# Tuning a helical minibinder against a SnoaL-like protein

The target was a SnoaL-like domain-containing protein. Its binding site combined a helical surface, where hydrophobic side chains lay among polar ones, with an adjoining strand and loops.

Target sequence: MSDEQQSQDHIALITRFYEAFSRLDAEAMSACYSDDVLFSDPVFGELRGREAGDMWRMLTARAKDFSVRFDNVRADGRSGAAHWVATYLFSQTGRTVVNDIQARFVFRDGKICEHHDSFDLWRWSRQALGAKGLLLGWTPVVQNAIRTQAHKGLKAYRRNA

Starting sequence of the 67-residue minibinder: GPEEQAEQNAWMLSYLSEVLKGFKAVLKEAEQMIKDGIDVEKAKARKKSLLRTIAILEKEYAEIAAQ

Predicted complex (target, then binder):
Amino acid sequence: MSDEQQSQDHIALITRFYEAFSRLDAEAMSACYSDDVLFSDPVFGELRGREAGDMWRMLTARAKDFSVRFDNVRADGRSGAAHWVATYLFSQTGRTVVNDIQARFVFRDGKICEHHDSFDLWRWSRQALGAKGLLLGWTPVVQNAIRTQAHKGLKAYRRNA
Amino acid sequence: GPEEQAEQNAWMLSYLSEVLKGFKAVLKEAEQMIKDGIDVEKAKARKKSLLRTIAILEKEYAEIAAQ
Repeated sequence: MSDEQQSQDHIALITRFYEAFSRLDAEAMSACYSDDVLFSDPVFGELRGREAGDMWRMLTARAKDFSVRFDNVRADGRSGAAHWVATYLFSQTGRTVVNDIQARFVFRDGKICEHHDSFDLWRWSRQALGAKGLLLGWTPVVQNAIRTQAHKGLKAYRRNA
Repeated sequence: GPEEQAEQNAWMLSYLSEVLKGFKAVLKEAEQMIKDGIDVEKAKARKKSLLRTIAILEKEYAEIAAQ
């Protein structure tokens, strides 16, 4: 397969992932991943294998007022990137979040084997948690509490799924 | 609705519990520094700030728990 064809196939793969996300189709999102995928972001940290797909299943099942836009999709035979913005109601507090995310991807055998999202966790926490939690959102204490709550939620989801 | 609010309250109480645990651990560190005579004036100032923060968070916790 030519380098140009691999790049186009990987761009299409990223595009399929976000189009599936826009439809809240977690099975189509997970189908873009290898079985041993490594996912990471500032809230969940690292998730591996089925944990990553289960996170998307949980998030799409709980989505309220959700929209996604994505752009600047680019890839070669080894890696890719995209910019995306999620808008949603954070159901745990009833607050609206607009999260601006830079995604990086690594590919293997026509699948995503690594997916790393980066975004500003303090900006996220100010939106999601509101004014009274906001002033401390930059502290390791608050950021660790957010991560702990995210892992608790995923663990509970996976146990009941 | 009322059931959605109850779920949100429960989540916020769990979150605040984790935050309080974290700040209480940092408070214990400051108290140990005072006891050990290490950076005593700085540790005293940190302890004072932490006690104010913890009091605010405990008040928030109690208000939500009473709903």

The binder's first helix made most of the contacts, reaching target K64, the F90 to T93 segment and helical residues between L129 and K152. Its second helix rested against target K132 and L136. All structures and binding outcomes described here were computed, and none was measured experimentally.

Each mutant was built on the running best, initially the starting design. Changes always refer to binder residues.

## 1. Q8→L and Y15→H

In the first helix, Q8 hydrogen-bonded to the backbone of target S91 and touched Q92 and T93, while Y15 lay against target L129, A145 and Q149. The pair was predicted to be severely damaging. No reliable binding pose emerged, perhaps because leucine could not make the hydrogen bond and histidine was too polar for its surroundings.

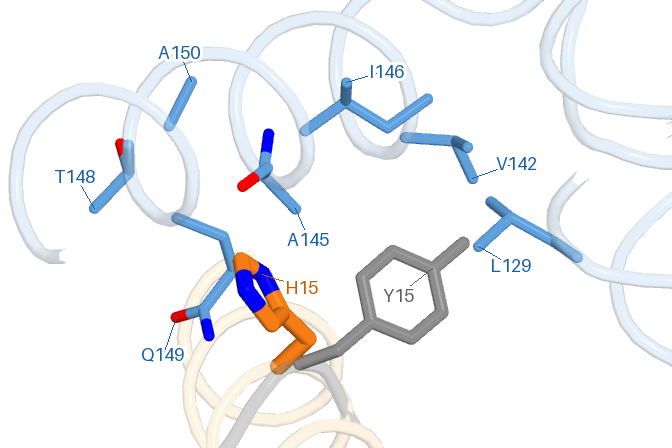
Y15→H overlaid on the earlier pose near target L129, A145 and Q149, with the old side chain gray, the new one orange and target residues blue. The close-ups each come from a single predicted structure, whose polar contacts are dashed; the text follows the consensus of the predictions, so the two can differ.

## 2. Q8→M and F23→I

Q8 held the target's S91 loop, and F23, farther along the first helix, covered target L136, V141 and V142. The calculation strongly disfavored this mutant and could not place it with confidence. Losing the polar amide, the aromatic ring or both could have been responsible.

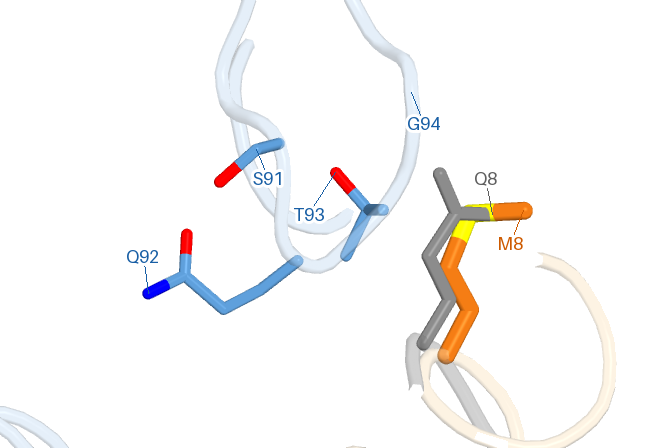
Q8→M beside target S91, Q92, T93 and G94.

## 3. S14→D and E18→D

S14 hydrogen-bonded to target Q149. One helical turn away, E18 touched target A145 and T148 and formed a salt bridge with K152. These changes were predicted to be advantageous, and the mutant became the running best.

Each aspartate now engaged both target Q149 and K152, and binder V19 gained contact with target V142. Short acidic side chains seemed well matched to this amide and lysine, although their separate contributions were unresolved.

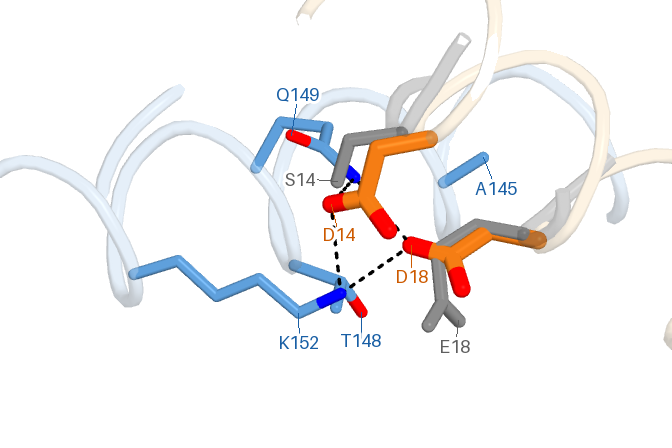
S14→D and E18→D with target A145, T148, Q149 and K152.

## 4. L57→M and E60→H

On the second helix, L57 touched target L136 and E60 lay against target K132. The mutant was disfavored by the calculation. M57 met target L135 instead, H60 only grazed K132, and binder V19 lost target V142. A new hydrogen bond from binder Y15 to the backbone of target G133 apparently did not make up for the disturbed packing and the loss of an acid near lysine.

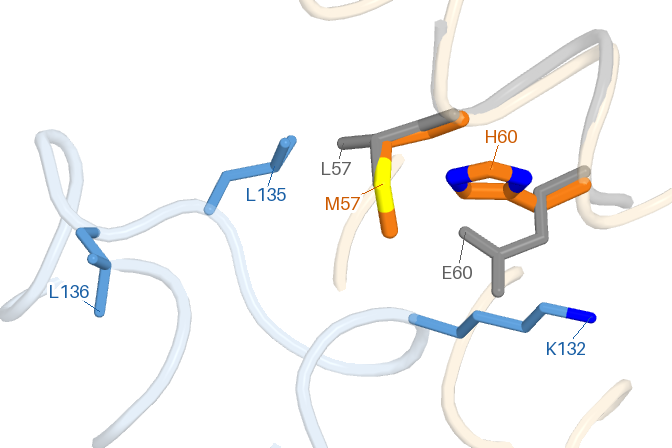
L57→M and E60→H near target K132, L135 and L136.

## 5. W11→Y and T53→W

W11 spanned target F90, Q92, T93, L129 and Q149, while T53 on the second helix touched target L136. The combination was predicted to be damaging. Both replacements kept those partners, and contacts appeared elsewhere, including binder M12 with target T93 and binder I56 with target L135. The contacts alone did not explain the decline.

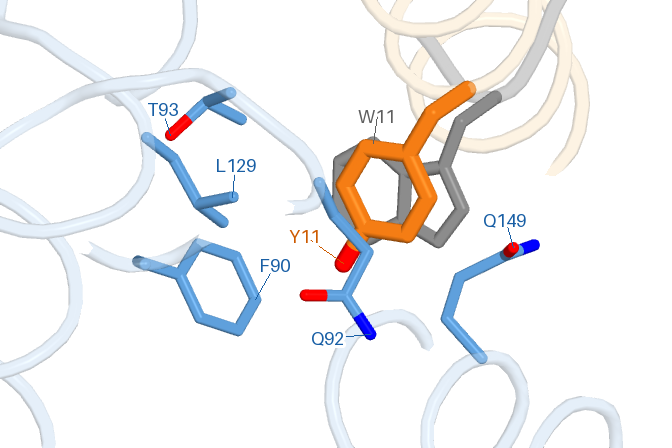
W11→Y among target F90, Q92, T93, L129 and Q149.

## 6. V19→I and F23→L

V19 rested on target V142, which binder F23 also covered along with target L136 and V141. The calculation heavily disfavored the pair, leaving the pose uncertain. Both replacements were hydrophobic, suggesting that this patch demanded a particular shape as well as a nonpolar surface.

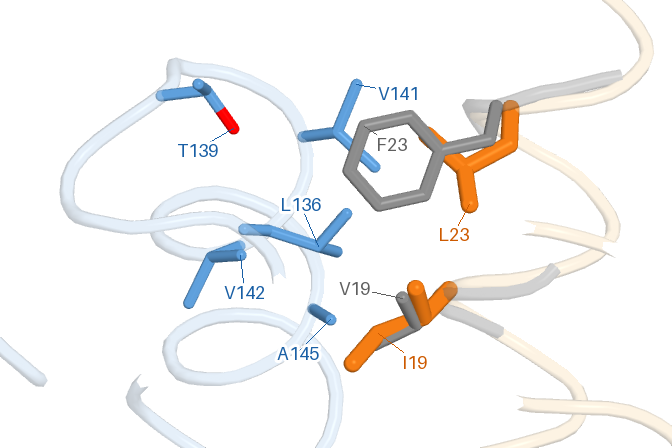
V19→I and F23→L near target L136, V141 and V142.

## 7. Q8→S and Y15→W

Q8 reached the backbone of target S91, and Y15 sat against target L129, A145 and Q149. This mutant was predicted to be damaging. S8 hydrogen-bonded to the backbone of target Q92 instead. W15 added target K132 and V142 to its neighbors, but binder W11 lost target T93. The shorter side chain or the larger ring may have unsettled packing against the loop.

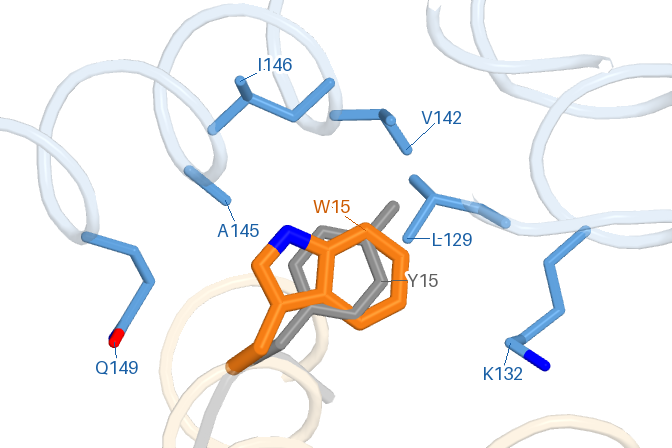
Y15→W with target L129, K132, V142, A145 and Q149.

## 8. W11→Q and G22→W

W11 bridged the target's F90 to T93 segment and its helical surface, whereas G22 scarcely reached target V141. The changes were strongly disfavored by the calculation, which found no dependable pose. Glutamine probably could not replace the broad indole surface, and tryptophan may have been too bulky at position 22.

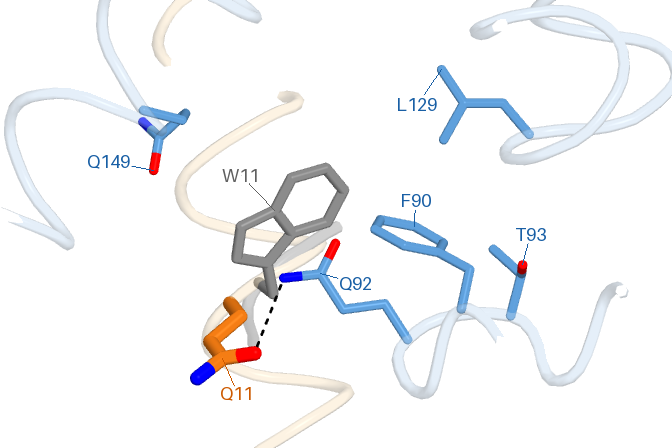
W11→Q among target F90, Q92, T93, L129 and Q149.

## 9. Y15→F and V26→T

Y15 contacted target L129, A145 and Q149, while V26 only brushed target V141. The pair was predicted to be highly advantageous, and both changes joined the aspartates in the running best.

F15 kept the tyrosine's partners and added target I146, while T26 remained peripheral. Removing the hydroxyl plausibly let the ring settle into a mostly nonpolar site, though a contribution from T26 could not be excluded.

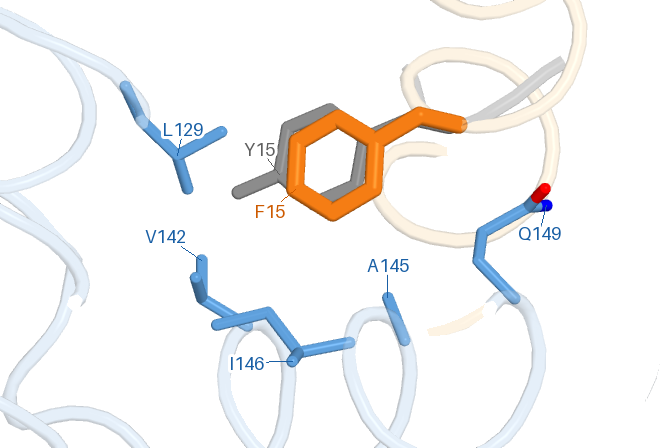
Y15→F with target L129, V142, A145, I146 and Q149.

## 10. D14→S and F23→L

D14 engaged target Q149 and K152, and F23 covered target L136, V141 and V142. The calculation strongly disfavored this mutant. S14 still hydrogen-bonded to Q149 but lacked the salt bridge, and L23 retained only V141. Binder M12 and L57 also lost target K132 and L136, respectively. Both lost charge pairing and thinner packing may have mattered.

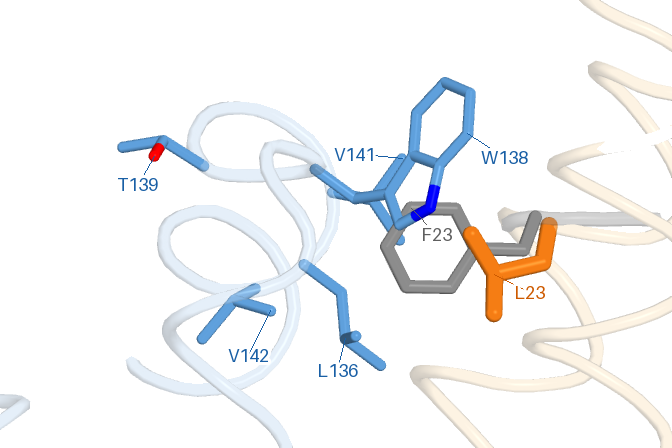
F23→L beside target L136, W138, T139, V141 and V142.

## 11. G22→D and L57→F

G22 lay at the fringe of target V141, and L57 leaned on target L136. Together the changes were predicted to be very damaging, and the binder could not be placed reliably. A charge beside valine, or a rigid ring crowding the second helix's contact, could account for this.

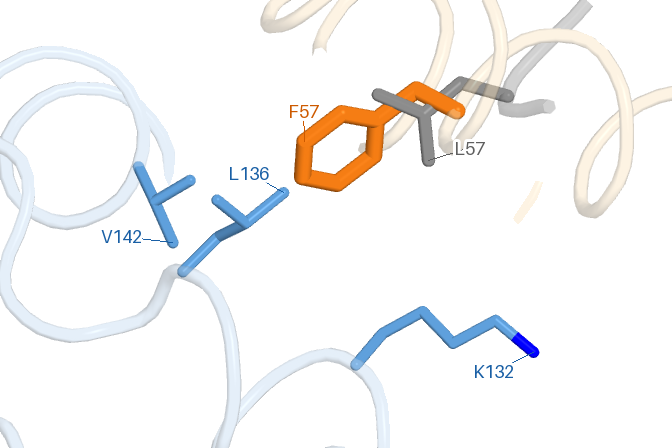
L57→F near target K132, L136 and V142.

## 12. V19→E and T26→W

V19 touched target V142, while T26 made only glancing contact with target V141. This mutant was sharply disfavored by the calculation. No trustworthy pose resulted, possibly because burying glutamate against a hydrophobic patch was costly, although the added tryptophan could also have interfered.

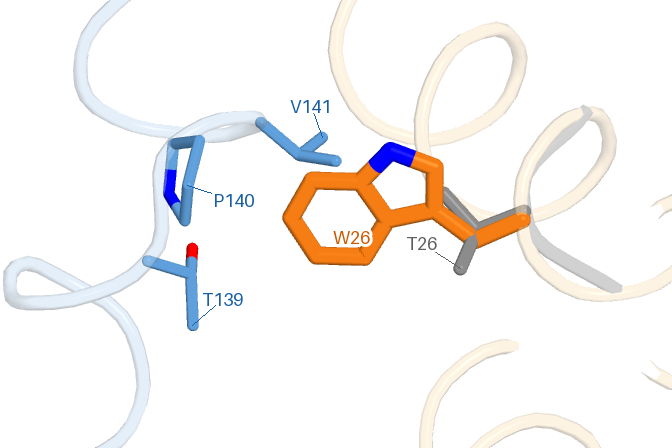
T26→W overlaid on the earlier pose near target T139, P140 and V141.

## 13. D14→Y and V19→Y

D14 paired with target Q149 and K152, and V19 sat against target V142. The tyrosines were predicted to be severely damaging, with no well-defined complex. Position 14 had lost its charge, and position 19 probably had little room for a ring.

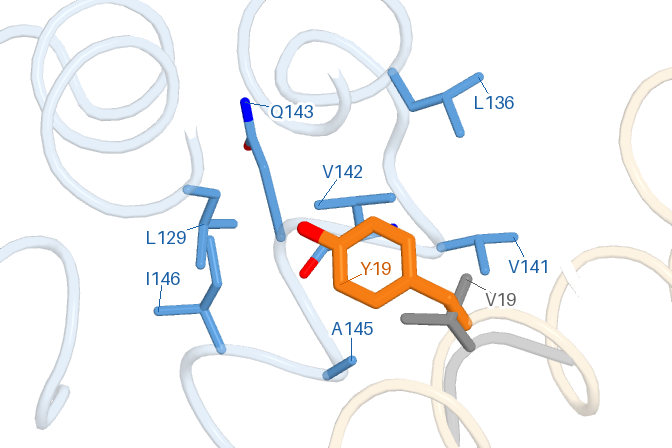
V19→Y overlaid on the earlier pose near target L136, V141, V142 and A145.

## 14. F23→N and L57→D

F23 and L57 converged on target L136 from different helices, with F23 also covering target V141 and V142. The calculation heavily disfavored the mutant and gave no convincing pose. These polar replacements likely removed much of the hydrophobic surface that matched this patch.

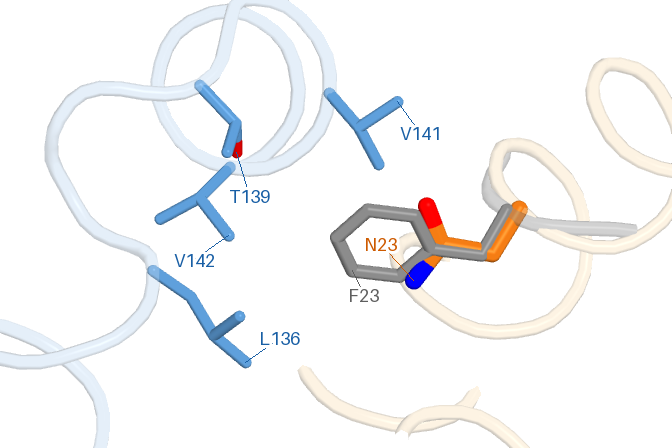
F23→N overlaid on the earlier pose beside target L136, T139, V141 and V142.

## 15. Q8→Y and F23→W

Q8 hydrogen-bonded to the target's S91 backbone, while F23 occupied the patch around target V142. The combination was predicted to be highly damaging, and the binding geometry was left unresolved. Larger rings may have fitted poorly at either position, and tyrosine was unlikely to reproduce glutamine's hydrogen bond.

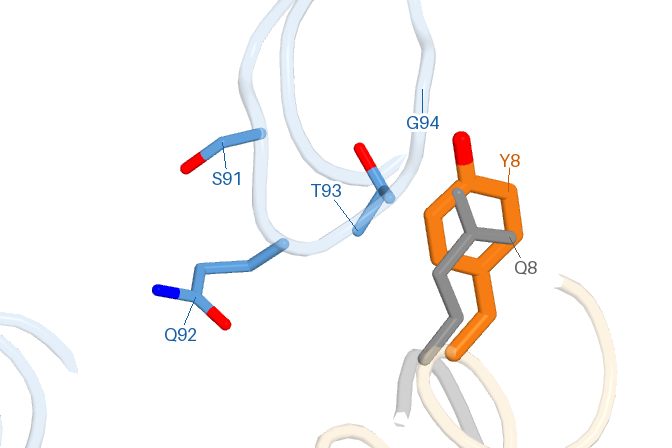
Q8→Y beside target S91, Q92, T93 and G94.

## 16. D14→L and L16→K

D14 linked target Q149 and K152, whereas L16 hardly touched target K132. This pair was strongly disfavored by the calculation. The binder adopted a different pose, in which L14 had no consistent partner and K16 formed a salt bridge with target D76. Removing an acid and adding a base may have made the lysine-bearing original site less suitable.

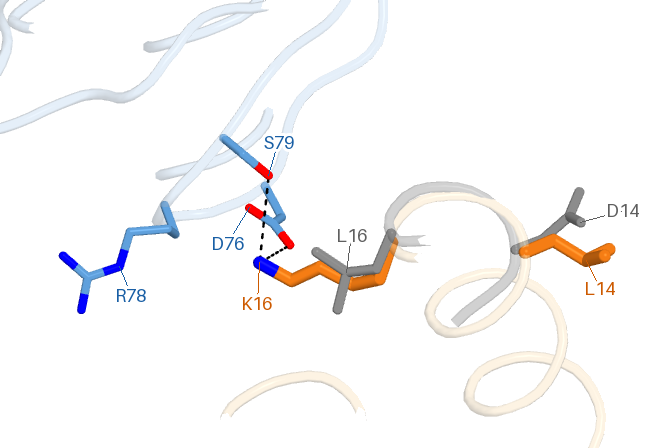
D14→L and L16→K with the old binder overlaid on the new pose, near target D76, R78 and S79.

## 17. F23→L and T26→L

F23 spanned target L136, V141 and V142, with binder T26 just skimming V141. The leucines were predicted to be very damaging. Both reached target W138, but L23 kept only V141 of the ring's partners. Packing against W138 apparently could not substitute for covering L136 and V142.

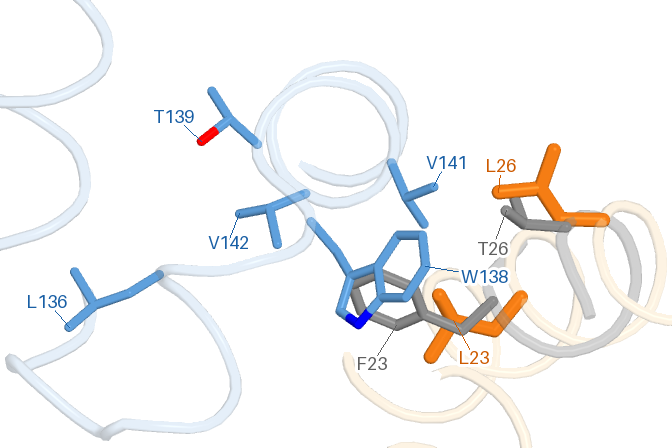
F23→L and T26→L with target L136, W138, V141 and V142.

## 18. E4→R and F23→L

Near the binder's N terminus, E4 formed a salt bridge with target K64, while F23 lay across target L136, V141 and V142. The calculation disfavored this mutant by a wide margin. R4 found no stable contact, and L23 touched only V141. Charge repulsion from K64 may have compounded the reduced packing.

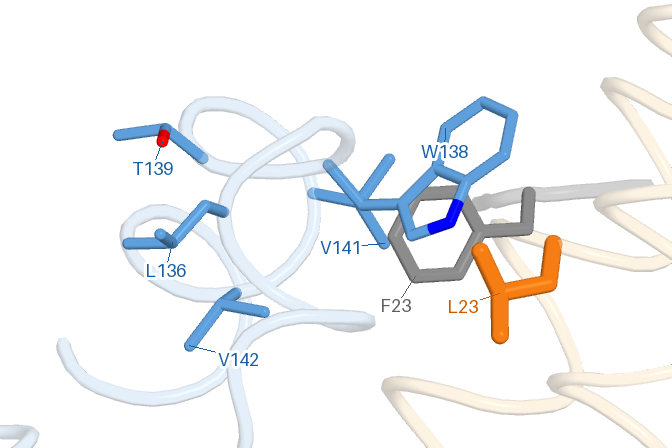
F23→L near target L136, W138, T139, V141 and V142.

## 19. E4→T and F15→T

E4 paired with target K64, and F15 nestled among target L129, A145, I146 and Q149. The changes were predicted to be severely damaging, and no credible pose was found. Threonine offered no charge at position 4 and was probably too small and polar to fill the site at position 15.

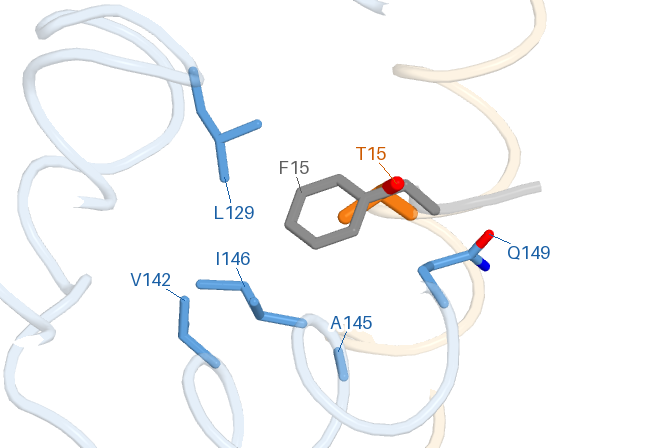
F15→T among target L129, V142, A145, I146 and Q149.

## The final design and what the target wants

The best design overall was mutant 9, carrying S14→D, Y15→F, E18→D and V26→T. The calculation strongly favored it over the start, and its interface was predicted with confidence.

Final sequence: GPEEQAEQNAWMLDFLSDVLKGFKATLKEAEQMIKDGIDVEKAKARKKSLLRTIAILEKEYAEIAAQ

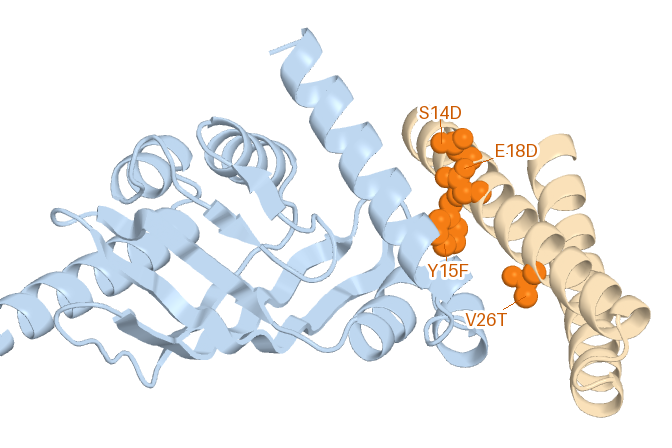
The final complex, with the target pale blue, the binder pale orange and side chains that differ from the start shown as orange spheres.

Because changes came in pairs, preferences at single positions remained inferences. The predictions favored an aromatic ridge along the binder's first helix: W11 between target F90 and L129, F15 against target L129, A145 and I146, and F23 across target L136, V141 and V142. Compact V19 and the second helix's T53 and L57 completed the packing, while T26 stayed at the margin.

Around this core, they favored matched polar groups: short acids at binder positions 14 and 18 for target Q149 and K152, glutamine at 8 for the target's S91 backbone, and glutamates at 4 and 60 for target K64 and K132.

The predictions argued against removing those acids, introducing charge or small polar residues into the hydrophobic contacts, and adding bulk at positions 19, 22 or 26. Every mutant that replaced F23 was strongly disfavored, even when the replacement was hydrophobic. Additional contacts were not enough in themselves, and the favored designs kept the aromatic ridge and its polar border together.